Designing a minibinder against Cthe_0758

A protein surface that mixes nonpolar side chains, charged groups and exposed backbone poses a problem of exchange. Each group that a binder covers loses contact with water, and the binder has to offer something suitable in its place. The site considered here, on the UPF0102 protein Cthe_0758 from Acetivibrio thermocellus, is such a surface, assembled from strand, helix and loop residues.

The target sequence is: MNSKVGNKNNKRAAGSIGEAAAVQFLKENNYEILETNFRYRRLGEIDIISREKDYICFVEVKARSSLGYGYPREAVNIRKQENIRRLAQIYLCKNRINDLKVRFDVVEVYMEKKGDDIEVKEISLIKNAF

The starting design, a minibinder of 93 residues, is: EDPVVAALRAVLRRVEARGGLPPDTVVAEIEYEADDGSRATLRAEITREAGELFAVVTAGDDASRFRVERLAPNRYRAEELTSDNRTFLLILR

The two are predicted to dock like this:
């Protein structure tokens, strides 16, 4: 999807900032990044695939803006969970991974608009989120 | 914003104002609206133990304990100790 027009309305830049922040945060928490934006056919996408100790972690990144939504922490919806599990199985088979424990994590990135810039204010890592 | 995160942010602002290494206990309280519409108070305390920072966020009878590390000015990591599944990065500016 083309979203490269205009910095103040650039949804791709905001999403890219959130995903980049999540990757850096995971590295700082001893995750090894294996792949980003893994897609297979029409099942959707896994945002980050990573390794932490003896776990392979399939990570969903949820980016939120400074528009002030009071946001209770909601689980990834069931259909998306099912698709992520399917994509994870495909990834494991494709890469012949059978000796790691499987985990599904969530990283939430809270961003705030400050003038013309987008600033990351909080990152939350929730292990075993689903 | 998660009330626990808000409480951590409030107390961490006071820690930051003291240069990030407070000699004594630092406390902050915030009010929040609970799920049932009532108002409640969270209390966050930071202490220094053996050179490390620890935070306790208390809501009534419930408490969450965190190991806190100042990564840089205005940048803190809080790792939950009462559960091993949550870690926060908090940026105060």
């Amino acid at each position: 999807m083309n979203s490269k027009v205009g910095n103040k309305n650039n949804k791709r830049a905001a999403g890219s900032i959130g995903e980049a922040a999540a990757v850096q945060f995971l590295k700082e928490n001893n995750y090894e990044i294996l792949e980003t934006n893994f897609r297979y056919r029409r099942l959707g996408e896994i945002d980050i695939i990573s390794r932490e100790k003896d776990y392979i972690c399939f990570v969903e990144v949820k980016a939120r803006s400074s528009l002030g939504y009071g946001y209770p922490r909601e689980a990834v919806n069931i259909r998306k969970q099912e698709n992520i599990r399917r994509l994870a199985q495909i990834y494991l088979c494709k890469n012949r991974i059978n000796d790691l424990k499987v985990r599904f994590d969530v990283v939430e990135v809270y961003m705030e608009k400050k003038g013309d810039d987008i600033e990351v204010k909080e990152i939350s890592l929730i292990k075993n989120a689903f | 914003e998660d009330p626990v995160v808000a409480a951590l942010r409030a107390v961490l602002r006071r820690v930051e104002a003291r240069g990030g290494l407070p000699p004594d206990t630092v406390v902050a309280e915030i009010e929040y609206e609970a799920d049932d519409g009532s108002r409640a108070t969270l209390r966050a305390e930071i202490t220094r133990e053996a050179g490390e920072l620890f935070a306790v966020v208390t809501a009534g009878d419930d408490a969450s304990r965190f190991r806190v590390e100042r990564l840089a000015p205005n940048r803190y990591r809080a790792e939950e100790l009462t559960s091993d599944n949550r870690t926060f990065l908090l940026i105060l500016r």

Every gain, loss or lack of change described below is estimated by computation rather than measured, and so is every structure. Each trial introduces mutations into the working design, the best binder so far, and compares the variant with it. All mutations are in the binder. The starting design has no reliably modelled position on the target, so its residues cannot be assigned contacts.

Trial 1. R77Y and D84W put aromatic rings in place of two charged binder residues, Arg77 in the fifth strand and Asp84 in a loop, neither with a known partner. The variant is a poorer predicted binder, and the starting design stays. Its placement on the target is also uncertain, so contacts do not explain the loss.

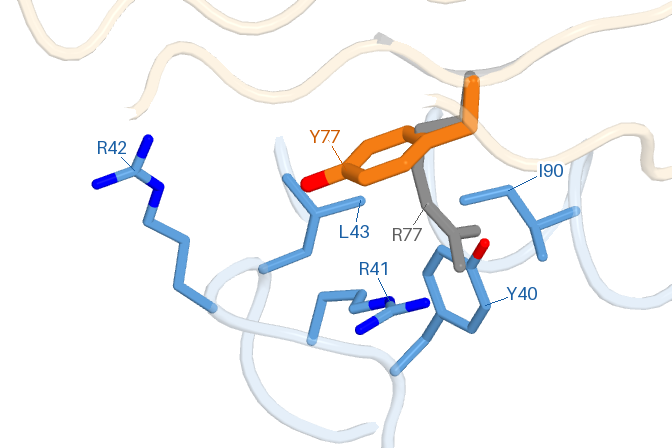
R77Y, with the old binder laid onto the new pose, shows the old side chain in gray, the new one in orange, and target residues including Tyr40, Arg41 and Arg42 in blue. The close-ups each come from a single predicted structure, whose polar contacts are dashed; a bond that most other predictions lack is treated as absent in the text.

Trial 2. N85Y enlarges a loop residue, and F88M exchanges a ring in the sixth strand for a flexible side chain. Neither original residue has assignable contacts. Predicted binding is essentially unchanged, and the pair is not kept. In the variant, Tyr85 rests against target Lys127 and shares a backbone hydrogen bond with it, while Met88 touches target Ser124. These contacts bring no evident net advantage.

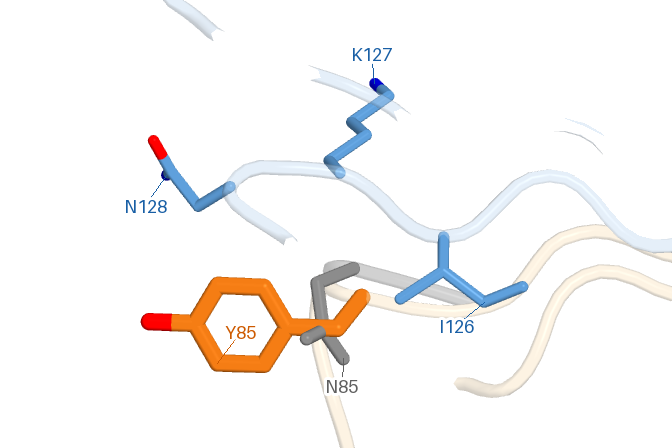
N85Y is shown with target Ile126, Lys127 and Asn128.

Trial 3. I91L shifts the branch point of a sixth-strand side chain whose partners are undefined. This mutation is expected to reduce affinity and is set aside. No dependable complex emerges to explain why, although isoleucine generally suits a β-strand better than leucine does, which may matter here.

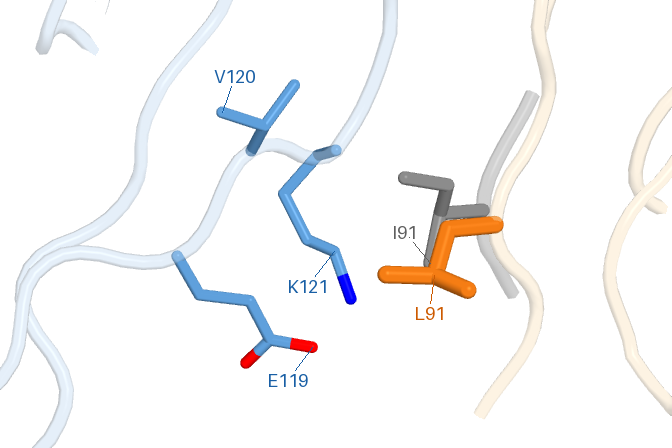
I91L appears beside target Glu119, Val120 and Lys121.

Trial 4. L92A trims Leu92, in the binder's C-terminal tail and also without known contacts, to a methyl side chain. The modelled interaction gets weaker, so leucine stays. The binder still has no settled position, leaving the cause open.

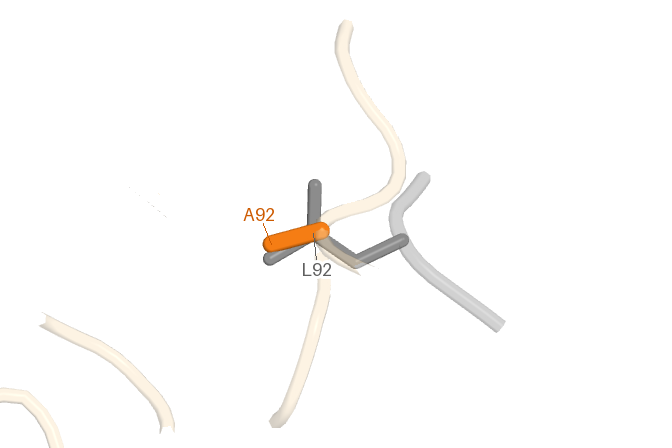
L92A is shown with the old binder laid onto the new pose and no target residue near enough to draw.

Trial 5. T87I replaces the hydroxyl of Thr87, a sixth-strand residue with no assigned partner, with an ethyl group. The mutation is predicted to strengthen binding greatly, and the variant becomes the working design. The binder now takes a defined position, with Ile87 nestled against target Phe25, Asn29 and Leu125 and its backbone hydrogen-bonded to that of Leu125. Threonine and isoleucine are both β-branched and well suited to strands, so the gain probably comes from the larger nonpolar surface. Isoleucine can cover this largely hydrophobic patch without the cost of stripping water from a hydroxyl.

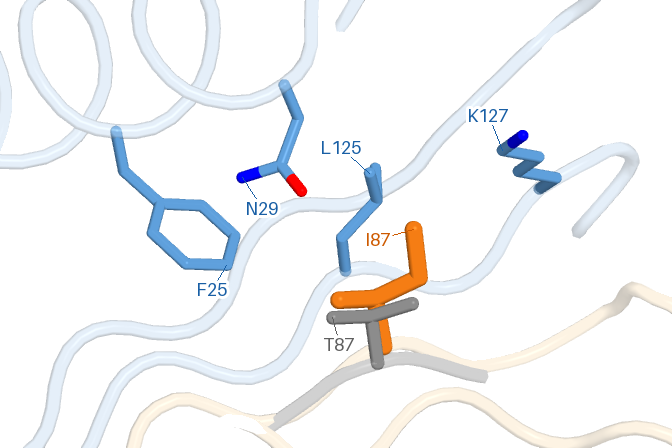
T87I is shown among target Phe25, Asn29, Leu125 and Lys127.

Trial 6. L90Y and R93Q alter sixth-strand Leu90, which lies against target Glu122, and terminal Arg93, which grazes target Lys114 and Lys121. The result is a much poorer predicted binder and is discarded. It can no longer be placed reliably. The phenol may fit badly, or the terminal positive charge may matter, but the paired mutations cannot be separated.

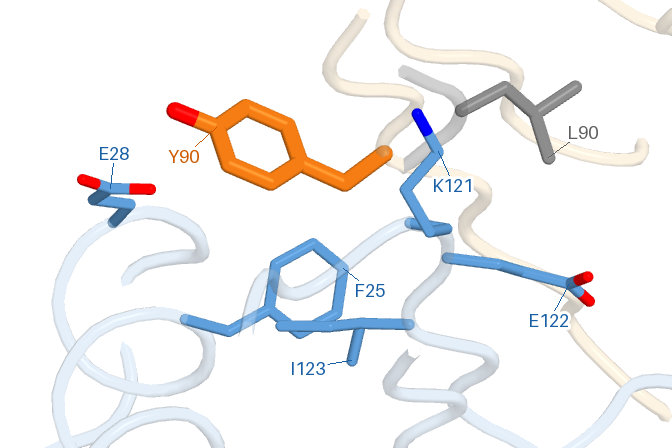
L90Y is laid onto the earlier design's pose, near target Lys121, Glu122 and Ile123.

Trial 7. D84Y changes a loop aspartate that brushes target Lys127, and I87S changes the residue covering target Phe25, Asn29 and Leu125. Together they are expected to reduce affinity sharply, and neither is kept. The model loses its defined binding arrangement. Small, polar serine plausibly leaves the hydrophobic patch uncovered, though Tyr84 may share the blame.

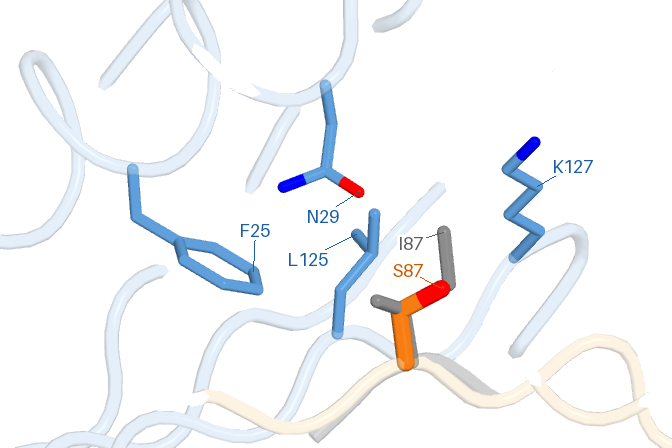
I87S appears with target Phe25, Asn29, Leu125 and Lys127.

Trial 8. E1N and V5H modify the binder's N-terminal end. Glu1 touches target Gly68, shares a backbone hydrogen bond with it, and sits near the like charge of target Glu122. Val5, in the first helix, leans on that same glutamate. The modelled interaction gets weaker, and the working design stands. Asn1 now contacts target Tyr69 and hydrogen-bonds to the backbone of target Gly70, while His5 both touches and hydrogen-bonds to target Glu122. These contacts do not account for the loss, but a new hydrogen bond need not repay the bonds to water that it replaces.

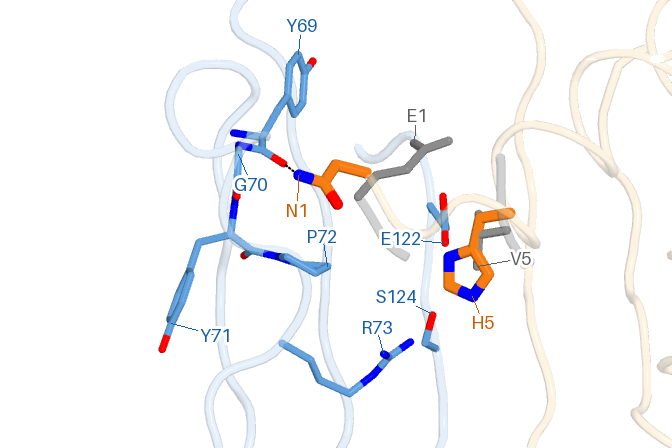
E1N and V5H are shown with target residues including Tyr69, Gly70 and Glu122.

Trial 9. I87R puts a charge where Ile87 meets target Phe25, Asn29 and Leu125, and R93W puts an indole where Arg93 skims target Lys114 and Lys121. The pair is predicted to weaken binding severely and is dropped. No trustworthy arrangement remains. The cost of pressing a charged group against nonpolar side chains is a likely cause, although the tryptophan's share is unknown.

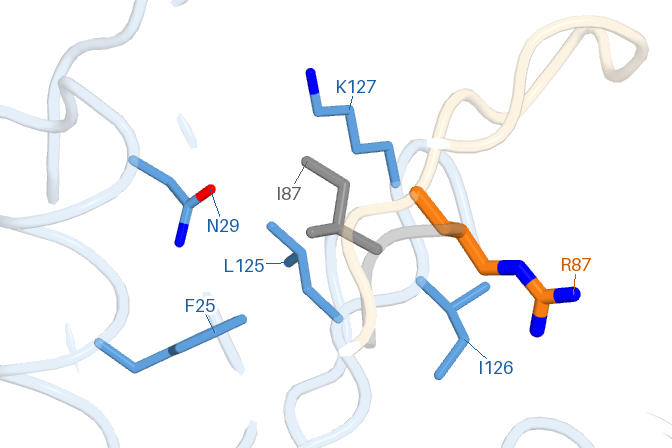
I87R is overlaid on the earlier design's pose, beside target Phe25, Asn29 and Leu125.

Trial 10. R77E reverses the charge of Arg77, which hydrogen-bonds to target Asn29, and L92W enlarges a tail residue with no persistent target contact. This variant is a far poorer predicted binder and is not retained. Its position is too uncertain to give new contacts. Loss of the arginine's hydrogen bond could contribute, as could the added bulk in the tail.

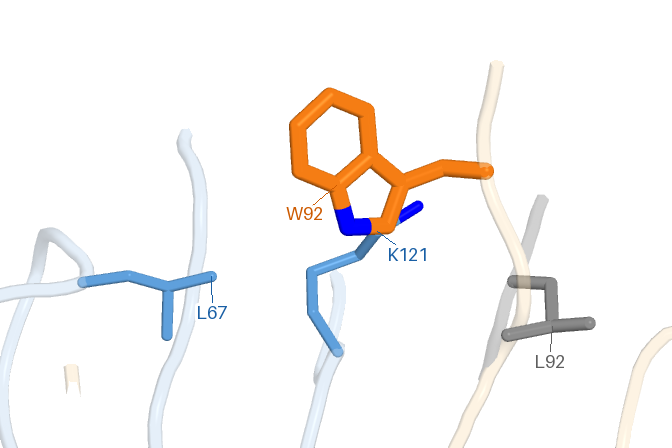
L92W is laid onto the earlier design's pose, with target Leu67 and Lys121.

Trial 11. I87K alone substitutes lysine for the isoleucine lying on target Phe25, Asn29 and Leu125. The modelled interaction gets much weaker, so Ile87 stays. The complex again becomes ill-defined, and this time position 87 is solely responsible. Lysine's methylene groups apparently cannot compensate for its charge and unbranched shape. A need for compact hydrophobic bulk fits the results with threonine, serine and arginine as well.

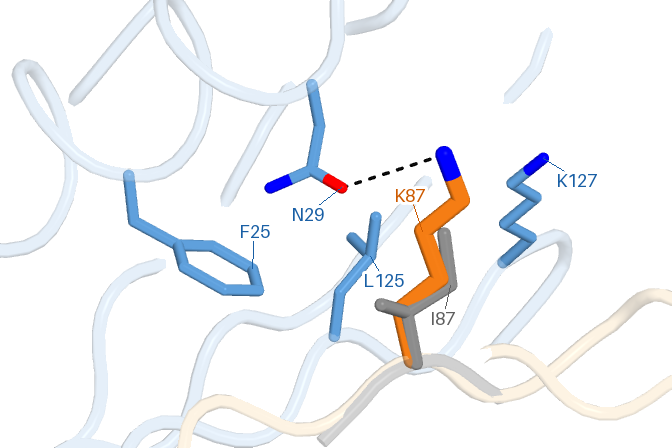
I87K is shown against target Phe25, Asn29, Leu125 and Lys127.

Trial 12. R77Y replaces the arginine bonded to target Asn29, while R93K keeps a positive charge at the terminus, in light contact with target Lys114 and Lys121. These mutations are expected to reduce affinity greatly and are left behind. The variant has no dependable placement. As in trial 10, a large loss accompanies removal of Arg77, which suggests that it matters, but neither trial isolates it.

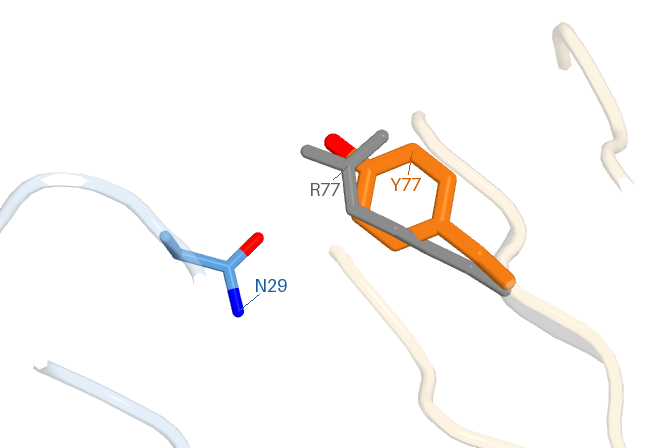
R77Y is overlaid on the earlier design's pose, next to target Asn29.

Trial 13. L92E makes the tail acidic at Leu92, which has no lasting contact with the target. The mutation is predicted to weaken binding and is not adopted. Glu92 finds no steady partner either, so contacts offer no explanation. Since alanine also fares worse here, leucine may help indirectly, perhaps by supporting the binder's own structure.

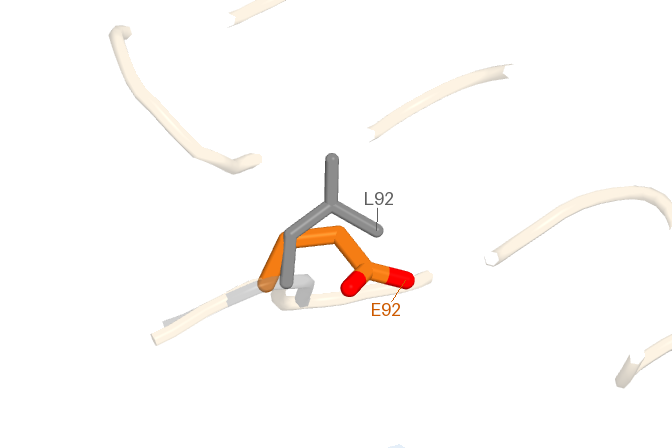
L92E is shown with no target residue close enough to draw.

Trial 14. R86E and L89D bring two carboxylates into the sixth strand. Arg86 only brushes target Leu125 and Ile126, whereas Leu89 presses on target Phe25 and Ile123 and pairs with the latter through a backbone hydrogen bond. A much poorer predicted binder results, and the working design is unchanged. The new contacts cannot be determined. Aspartate is the likelier culprit, being short, charged and unfavorable in strands, but the charge reversal at position 86 may add to the loss.

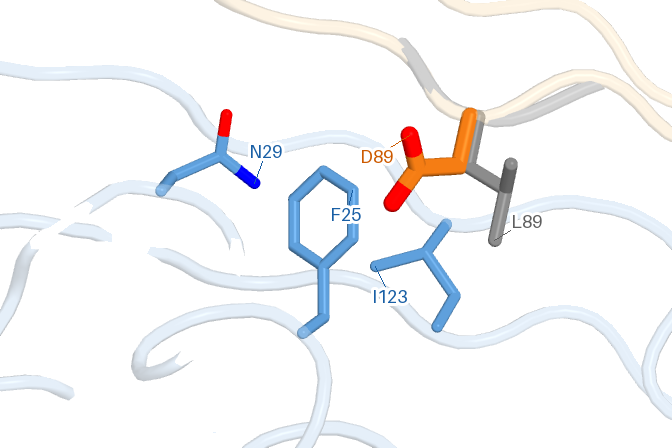
L89D is laid onto the earlier design's pose, with target Phe25, Asn29 and Ile123.

Trial 15. E1K reverses the charge of Glu1, which contacts target Gly68 and lies close to target Glu122. This mutation is expected to enhance affinity, and it joins T87I in the working design. Lys1 makes no steady target contact in this model, so the gain is probably electrostatic, with repulsion from the target glutamate giving way to attraction. Asparagine in trial 8 also removes the negative charge, but it supplies no positive one and is accompanied by V5H.

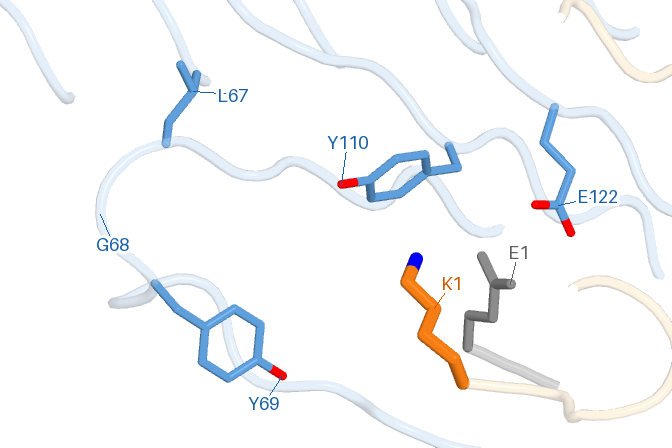
E1K appears with target residues including Gly68, Tyr110 and Glu122.

Trial 16. L89V shortens the sixth-strand leucine that rests on target Phe25 and Ile123. The modelled interaction gets far weaker, and leucine is retained. Val89 still touches target Phe25 and keeps the backbone hydrogen bond with target Ile123, but it no longer packs against that isoleucine. Because valine is both hydrophobic and a good strand former, the loss most likely reflects insufficient reach.

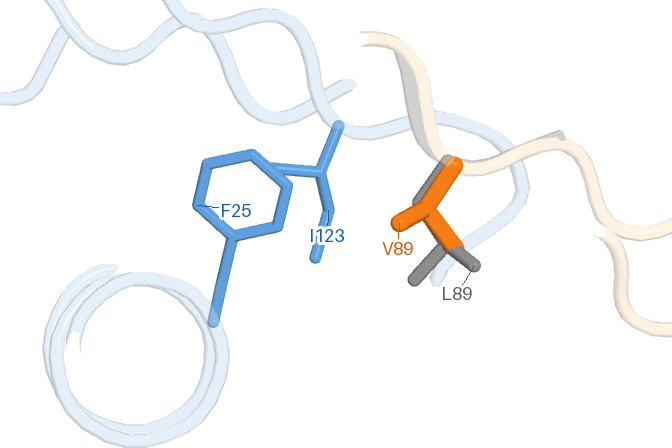
L89V is shown with target Phe25 and Ile123.

Trial 17. V5Q in the first helix and L90F in the sixth strand change two residues that both lie against target Glu122. The pair is predicted to strengthen binding and is carried forward. Gln5 hydrogen-bonds to that glutamate, Phe90 maintains the packing against it, and elsewhere binder Tyr32 gains a contact with target Gly70. An amide is a good donor to a carboxylate, and the ring may offer a broader packing surface. Neither mutation can be credited alone, especially as His5 also bonds to this glutamate in the poorer variant of trial 8.

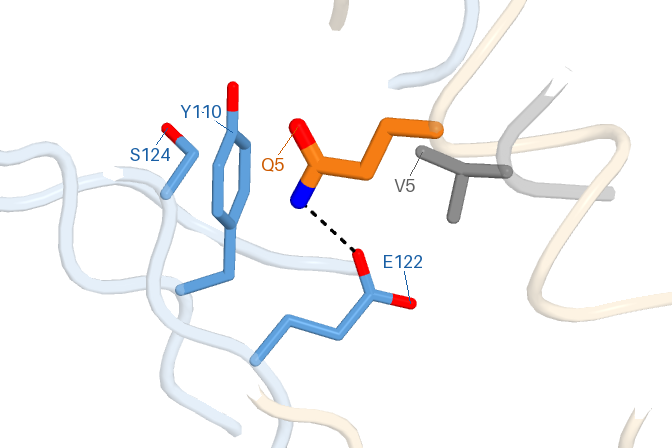
V5Q is shown near target Tyr110, Glu122 and Ser124.

The best design overall carries E1K, V5Q, T87I and L90F and is a far better predicted binder than the start. Its sequence is: KDPVQAALRAVLRRVEARGGLPPDTVVAEIEYEADDGSRATLRAEITREAGELFAVVTAGDDASRFRVERLAPNRYRAEELTSDNRIFLFILR

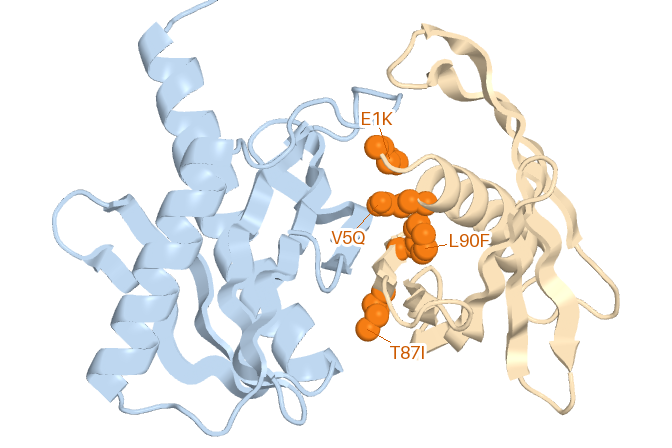
The whole final complex shows the target in pale blue and the binder in pale orange, with side chains that differ from the start as orange spheres.

For this target, the predictions favor a binder strand that pairs with the target's own. In the final model, binder Asn85, Ile87, Leu89 and Ile91 form backbone hydrogen bonds with target Lys127, Leu125, Ile123 and Lys121, respectively. Hydrophobic side chains appear to secure that pairing, above all at binder positions 87 and 89, which share target Phe25. Position 87 does best with isoleucine, and position 89 with the reach of leucine. At position 91, which lies on target Val120 and Lys121, isoleucine is preferred to leucine, although that comparison comes only from the starting design.

Around this core, the predictions favor positive charge and hydrogen-bond donors near target Glu122. In the final model, binder Lys1 and Arg9 form salt bridges with it, Gln5 bonds to it and Phe90 lies against it, while Lys1 also touches target Tyr110. Binder Arg77, bonded to target Asn29, seems worth keeping, as does binder Leu92 despite its lack of contacts. The features to avoid are polar or charged side chains facing target Phe25, a shortened side chain at binder position 89, and a negative charge beside target Glu122.